User: My target is chicken transthyretin, a thyroid hormone carrier. The site spans several strands and an adjoining loop.

Target: APLVSHGSVDSKCPLMVKVLDAVRGSPAANVAVKVFKKAADGTWQDFATGKTTEFGEIHELTTEEQFVEGVYRVEFDTSSYWKGLGLSPFHEYADVVFTANDSGHRHYTIAALLSPFSYSTTAVVSDPQE

Starting minibinder: SHLTEEEREERIRRIGREFLRELERAKGRDPIAREDYEILKRAARNFNAEDLMIVLIMLMAPYYGAEAAQRLLQN

In silico complex, binder last:
Amino acid sequence: APLVSHGSVDSKCPLMVKVLDAVRGSPAANVAVKVFKKAADGTWQDFATGKTTEFGEIHELTTEEQFVEGVYRVEFDTSSYWKGLGLSPFHEYADVVFTANDSGHRHYTIAALLSPFSYSTTAVVSDPQE
Amino acid sequence: SHLTEEEREERIRRIGREFLRELERAKGRDPIAREDYEILKRAARNFNAEDLMIVLIMLMAPYYGAEAAQRLLQN
């Protein structure tokens, strides 16, 4: 069975993000997120954008049809988040780069746990056919 | 197996309490464990079970490995 996190995955959402604030112990709201897809020439093309809700989530970044095989980069604007809280972050941003759907269509939650000088990320990957 | 939502939440919170005790024992000698202790203590108090599970996966991964942490919390 795949390693899967429960309850954070929307069945209609092939790519979801979840952002948590380690300092406040809360979801990280209003974090700007950009998603890029790697083009054939190796450059990053704009793919999707959004901002996290009060629950630290973005559910409608893309559709099943649009989210084809590829290499994707999810970029979190963490510095703006911390500066908005009056804290001085170390990183300008956080990102996650991964290959999606190369073994069949999957759903992905990309999670980030943020501190001003550190971040952690994990992927929760599920097979909607199961 | 068929865990109810209540049973799953209880498992997550029990694992969280167990890991918090491990961090508490280490925090006096290990500044990383001290920081993780404060993060987890706050998370256990404030987050719902699903979010707490995500925090636990990330905090436990350096100690147990990412796959092992996920298996422990998902089953």
């Amino acid at each position: 069975a795949p390693l899967v996190s429960h309850g954070s995955v929307d069945s209609k959402c092939p790519l979801m993000v979840k952002v948590l604030d380690a300092v406040r112990g809360s979801p990280a709201a209003n974090v700007a997120v950009k998603v890029f897809k790697k083009a054939a020439d190796g450059t990053w093309q704009d793919f999707a954008t959004g901002k996290t809700t009060e629950f630290g989530e973005i559910h409608e970044l893309t559709t099943e049809e649009q989210f084809v095989e590829g290499v994707y980069r999810v970029e979190f604007d963490t510095s703006s988040y911390w500066k908005g809280l009056g804290l001085s972050p170390f990183h300008e941003y956080a990102d996650v780069v991964f290959t999606a759907n190369d073994s069949g269509h999957r759903h992905y939650t990309i999670a980030a746990l943020l501190s001003p000088f550190s971040y952690s990320t994990t992927a929760v990957v599920s097979d909607p056919q199961e | 197996s068929h865990l109810t939502e209540e049973e799953r939440e209880e498992r997550i919170r029990r694992i969280g309490r167990e890991f918090l005790r491990e961090l508490e024992r280490a925090k006096g000698r290990d500044p990383i464990a001290r920081e993780d202790y404060e993060i987890l203590k706050r998370a256990a108090r404030n987050f719902n079970a699903e979010d707490l599970m995500i925090v636990l996966i990330m905090l436990m991964a350096p100690y147990y490995g990412a796959e092992a942490a996920q298996r422990l919390l998902q089953n």

How do they meet?

Model: The complexes are computer models, and every outcome is predicted from them, not measured. Binder Asp51 forms a salt bridge with target Lys18, while binder Ile54, Val55 and Met58 cover a patch including target Leu20 and Leu113. Binder Arg42 hydrogen-bonds to the target loop's backbone.

User: What if I mutate binder arginine 21 to glutamate, phenylalanine 47 to leucine and glutamine 70 to arginine?

Model: The predicted effect is positive, making this mutant the parent, the design to build on. Leu47 keeps target Gly25 and Ser26 but leaves Leu20. Binder Arg70 and Asn46 add backbone hydrogen bonds to target Ala123 and Arg24, respectively. No single mutation can take the credit.

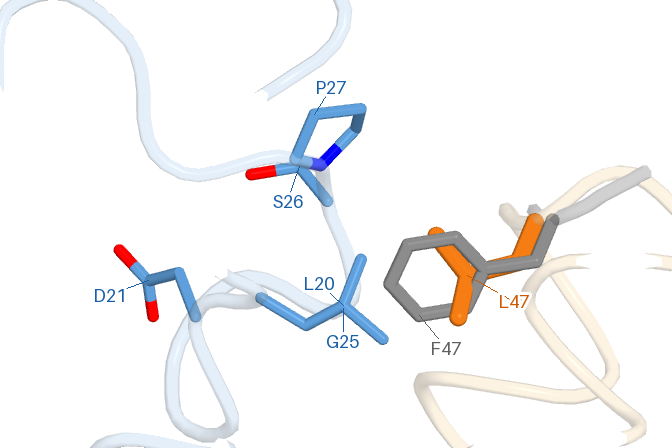
Phenylalanine 47 to leucine near target Leu20 and Gly25, with the old side chain gray, the new orange and target residues blue. Only one of the repeated predictions is pictured each time, with dashes for its possible hydrogen bonds; the text follows the consensus of the predictions, so the two can differ.

User: Glycine 16 to alanine and alanine 68 to tyrosine?

Model: The predicted effect is neutral, so the parent stays. Neither position holds a target contact, and new bonds elsewhere to target His6 bring no evident benefit.

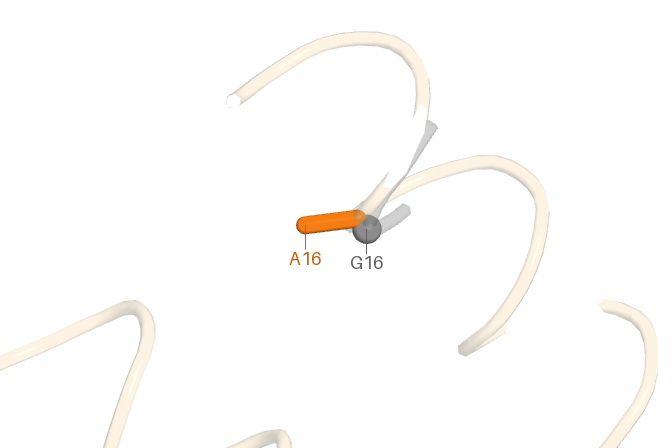
Glycine 16 to alanine, with no target residue nearby.

User: Isoleucine 39 to threonine, arginine 45 to lysine and methionine 58 to isoleucine?

Model: This mutant comes out far behind in the prediction. Ile39 touched target Ala22 and Met58 covered the strands, but no reliable pose shows what changes.

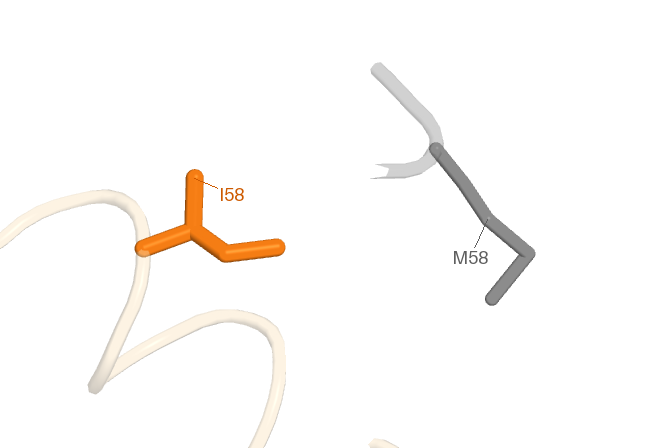
Methionine 58 to isoleucine, old binder overlaid on the new pose, with no target residue nearby.

User: Alanine 43 to histidine, glutamate 50 to leucine and methionine 58 to tyrosine?

Model: The predicted effect is strongly negative. Tyrosine might crowd Met58's place against target Leu113, though the binder's placement is uncertain.

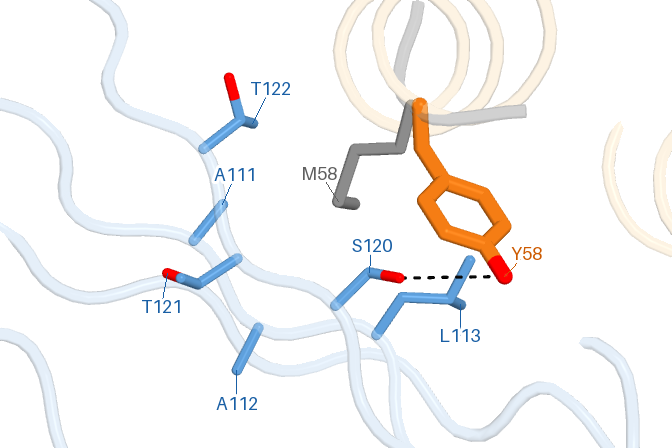
Methionine 58 to tyrosine near target Leu113 and Thr122.

User: Glycine 28 to aspartate, asparagine 48 to aspartate and arginine 70 to glutamine?

Model: It comes out about level in the prediction and isn't kept. Glutamine makes arginine's hydrogen bonds to target Thr122 and Ala123, suggesting the charge is dispensable.

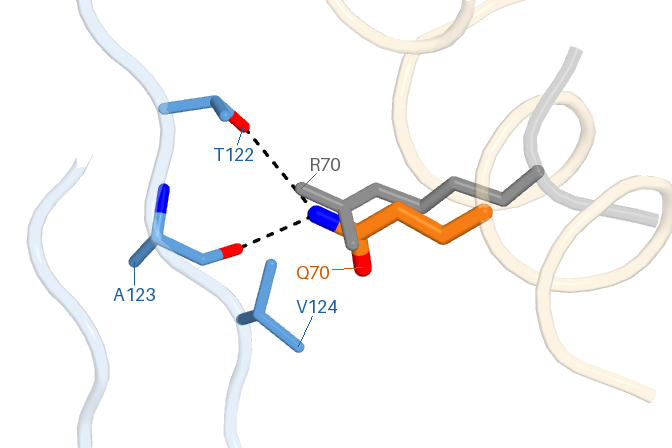
Arginine 70 to glutamine near target Thr122 and Ala123.

User: Arginine 45 to lysine, leucine 47 to methionine, asparagine 48 to serine and arginine 70 to methionine?

Model: The predicted effect is negative. Met47 reaches target Leu20 and Ser48 bonds to target His6, but Met70 trades hydrogen bonds for nonpolar contact with target Val124, possibly a poor exchange.

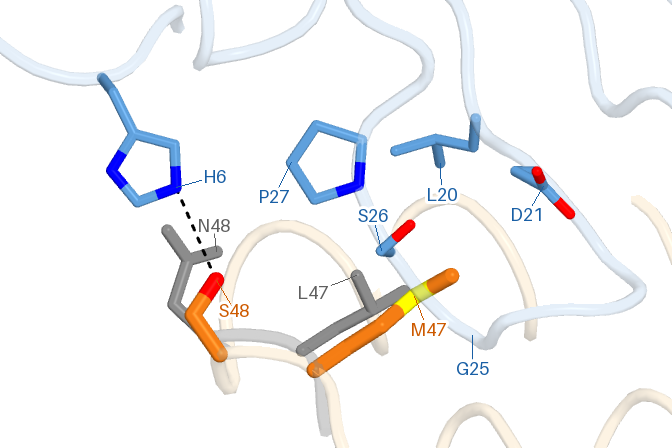
Leucine 47 to methionine and asparagine 48 to serine near target Leu20 and His6.

User: Leucine 47 to methionine, glutamate 50 to aspartate and alanine 68 to tyrosine?

Model: This one falls behind in the prediction. Met47 adds target Leu20 and position 50 loses only glancing contacts, leaving the decline unexplained.

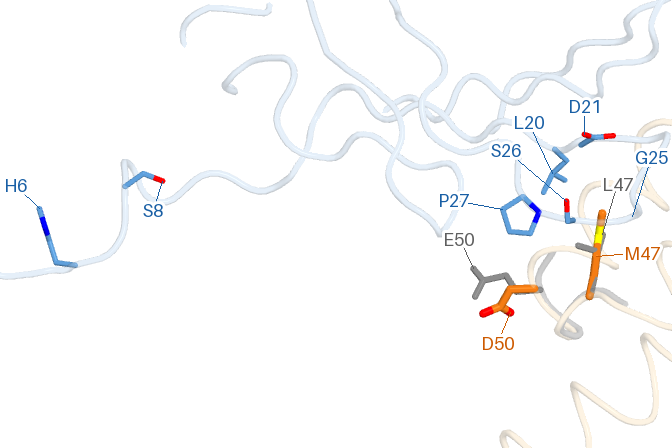
Leucine 47 to methionine and glutamate 50 to aspartate near target Leu20 and Ser8.

User: Glycine 28 to aspartate, isoleucine 39 to threonine, methionine 58 to isoleucine and proline 62 to glutamine?

Model: It comes out ahead in the prediction and becomes the parent. Thr39 keeps target Ala22, and Ile58 keeps target Leu113 and Thr122. Asp28 and Gln62 lack lasting contacts, though removing proline may steady the third helix. Thr39 and Ile58 fared badly alongside Lys45, so context seems to matter.

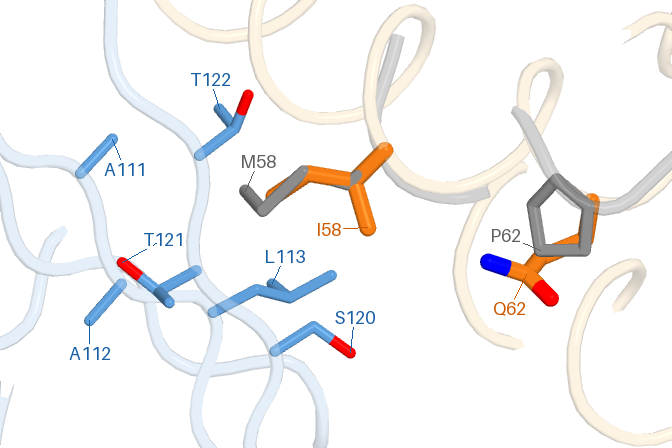
Methionine 58 to isoleucine and proline 62 to glutamine near target Leu113 and Ser120.

User: Threonine 39 to isoleucine, alanine 44 to valine, leucine 47 to methionine and alanine 69 to valine?

Model: The prediction is essentially unchanged, and the parent stays. Met47 swaps target Pro27 for Leu20, and neither valine engages the target.

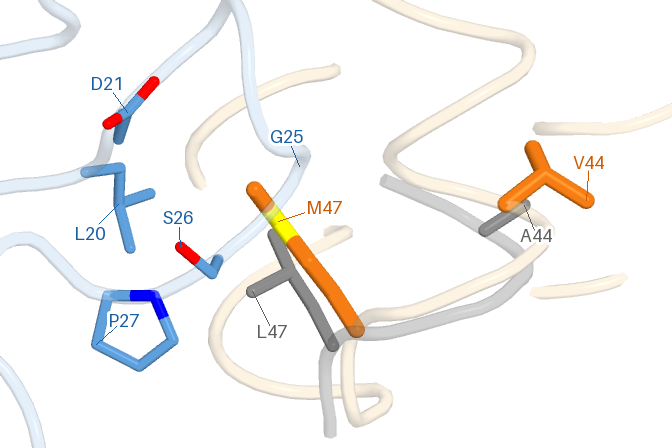
Leucine 47 to methionine and alanine 44 to valine, with target Leu20 and Pro27.

User: Alanine 43 to threonine, asparagine 46 to glutamine, aspartate 51 to isoleucine and arginine 70 to methionine?

Model: The mutant lands far behind in the prediction, without a dependable pose. Ile51 cannot form the salt bridge to target Lys18, nor Met70 arginine's hydrogen bonds. Either loss could contribute.

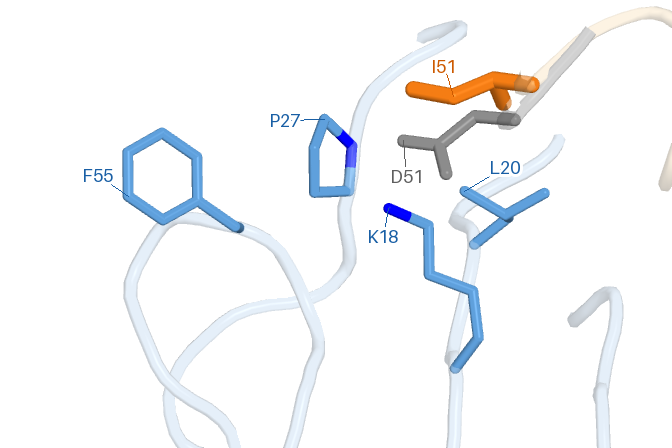
Aspartate 51 to isoleucine near target Lys18 and Leu20.

User: Arginine 42 to leucine and alanine 43 to histidine?

Model: The predicted effect is strongly negative. His43 bonds to target Asp21's backbone, but Leu42 cannot replace arginine's bonds to target Ala22 and Val23. Binder Asn46 and Leu47 also lose contacts, suggesting a disrupted hold around the loop.

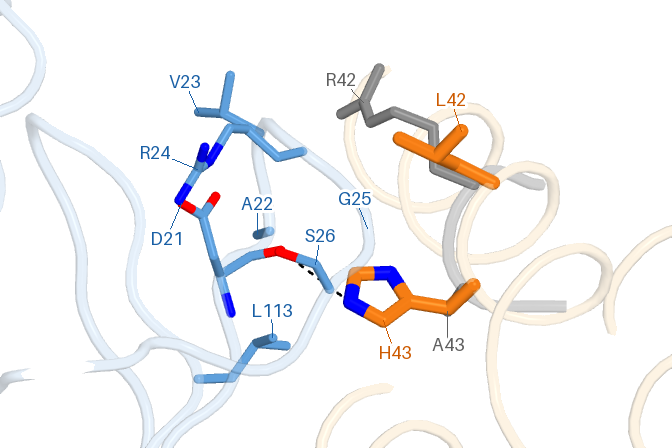
Arginine 42 to leucine and alanine 43 to histidine near target Asp21, Ala22 and Val23.

User: Leucine 47 to methionine, glutamine 62 to proline and arginine 70 to glutamine?

Model: With a neutral predicted effect, the parent stands. Gln70 preserves the hydrogen bonds, and Met47 again reaches target Leu20. Proline returns without evident cost, weakening the helix explanation.

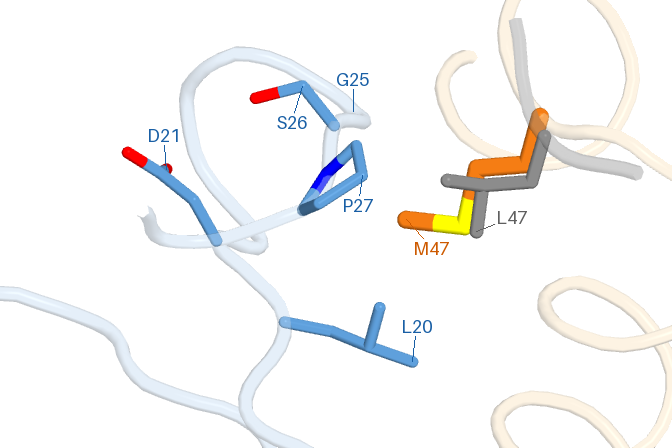
Leucine 47 to methionine near target Leu20 and Ser26.

User: Arginine 29 to asparagine, alanine 68 to tyrosine and glutamine 74 to arginine?

Model: Here the predicted effect is negative. Position 74 stops grazing target Val124, and binder Arg70 loses its hydrogen bonds, so the cost may be indirect.

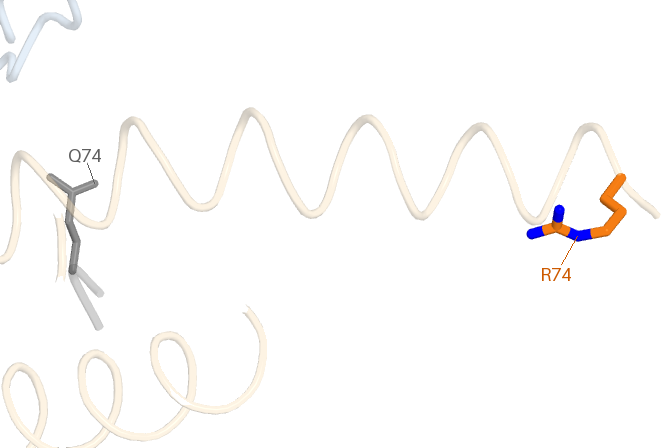
Glutamine 74 to arginine, old binder overlaid on the new pose, with no target residue nearby.

User: Threonine 39 to isoleucine and arginine 70 to glutamine?

Model: This mutant comes out slightly ahead in the prediction and becomes the parent. Both positions keep their partners, while binder Ile57 gains contact with target Thr122. That contact also appeared in neutral mutants, so it explains little.

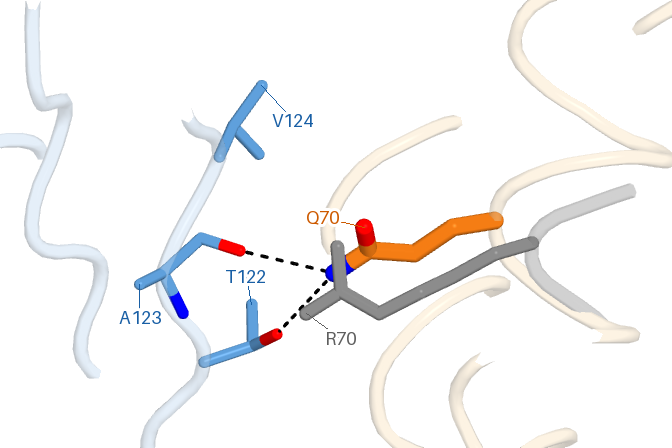
Arginine 70 to glutamine beside target Thr122 and Ala123.

User: Glutamate 50 to phenylalanine, aspartate 51 to isoleucine and isoleucine 58 to asparagine?

Model: The prediction puts it far behind, with no trustworthy pose. Plausible causes are losing the salt bridge and putting a polar amide where isoleucine met target Leu113.

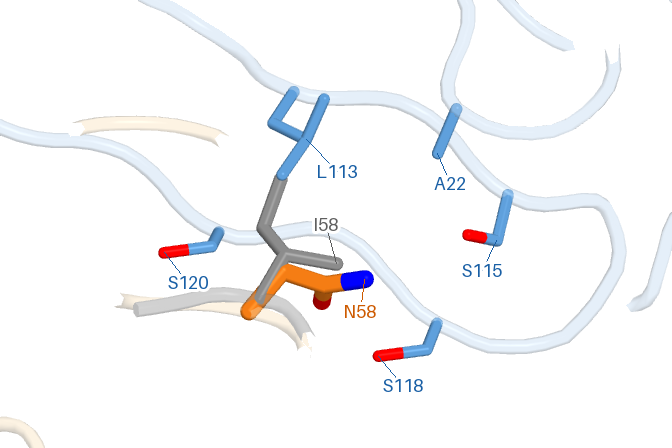
Isoleucine 58 to asparagine near target Leu113 and Ser120, old binder overlaid on the new pose.

User: Arginine 8 to phenylalanine, isoleucine 39 to threonine and isoleucine 54 to tryptophan?

Model: The predicted effect is negative. Trp54 leaves target Leu20 for Thr109, Ala111 and Val124, and binder Asp51 loses packing against target Lys18 and Leu20. The bulky ring may displace its neighbors.

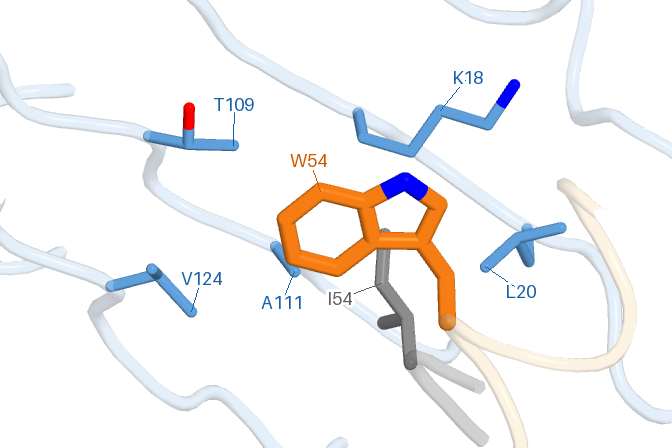
Isoleucine 54 to tryptophan near target Lys18, Leu20 and Val124.

User: Methionine 53 to phenylalanine, isoleucine 57 to serine and isoleucine 58 to leucine?

Model: It roughly ties in the prediction and isn't kept. Leu58 retains target Leu113 and adds Ser120 and Thr121, while Ser57 releases target Thr122. Gains and losses may cancel.

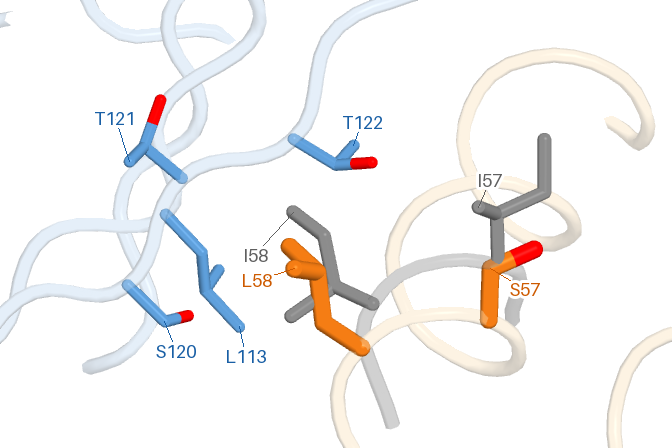
Isoleucine 58 to leucine and isoleucine 57 to serine near target Leu113 and Thr122.

User: Isoleucine 58 to glutamine and glutamine 70 to lysine?

Model: The predicted effect is strongly negative. Gln58 gains hydrogen bonds to target Ser120 and Thr121, but these may not repay stripping water from an amide beside Leu113. Lys70 also loses the bond to target Thr122, so either mutation could be responsible.

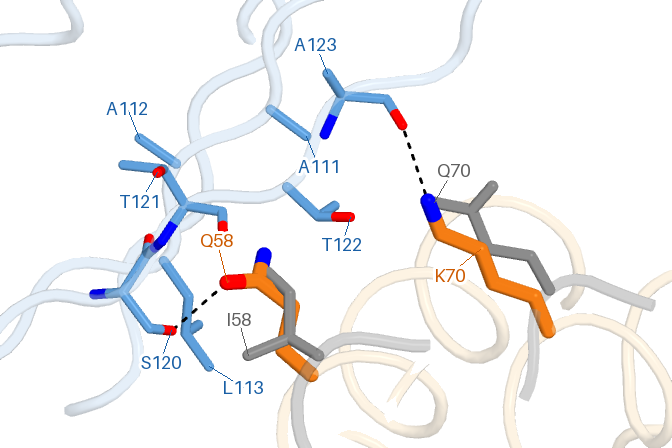
Isoleucine 58 to glutamine and glutamine 70 to lysine near target Leu113 and Thr122.

User: Alanine 68 to tyrosine, arginine 71 to glutamate and glutamine 74 to arginine?

Model: It comes out slightly behind in the prediction. These positions lose only a faint touch on target Val124, so the contacts offer no clear cause.

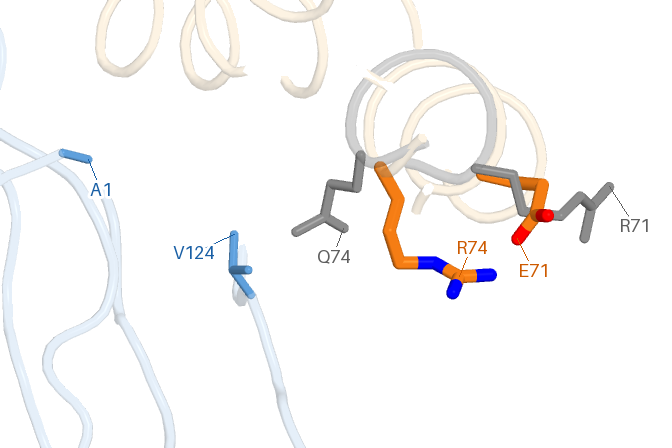
Glutamine 74 to arginine and arginine 71 to glutamate, with target Ala1 and Val124.

User: Which design is best overall?

Model: The current parent: SHLTEEEREERIRRIGREFLEELERAKDRDPIAREDYEILKRAARNLNAEDLMIVLIILMAQYYGAEAAQRLLQN

It comes out far ahead of the start in the prediction, with a confidently modelled interface. It carries Glu21, Asp28, Leu47, Ile58 and Gln62, while Ile39 and Gln70 are back as they began.

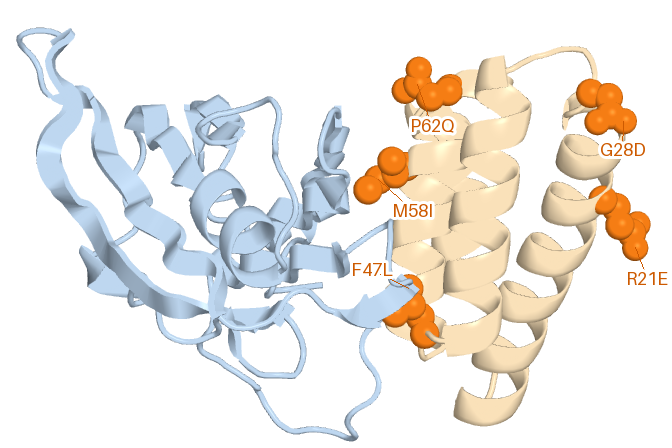
The final complex, target pale blue and binder pale orange, with changed side chains as orange spheres.

User: What does this target want from a binder?

Model: The predictions favor a nonpolar center with polar anchors around it. Binder Leu47 and Ile54 cover target Leu20, binder Val55 and Ile58 cover target Leu113, and binder Ile39 meets target Ala22. Threonine at 39 and leucine at 58 can be tolerated.

For anchors, they favor acidic Asp51 facing target Lys18, hydrogen-bond donors Arg42 and Asn46 along the target loop's backbone, and glutamine or arginine at 70 for target Thr122 and Ala123.

Since mutations came in groups, the warnings are inferences: avoid nonpolar replacements at binder positions 42, 51 and 70, large rings at 54 and 58, and polar amides at 58.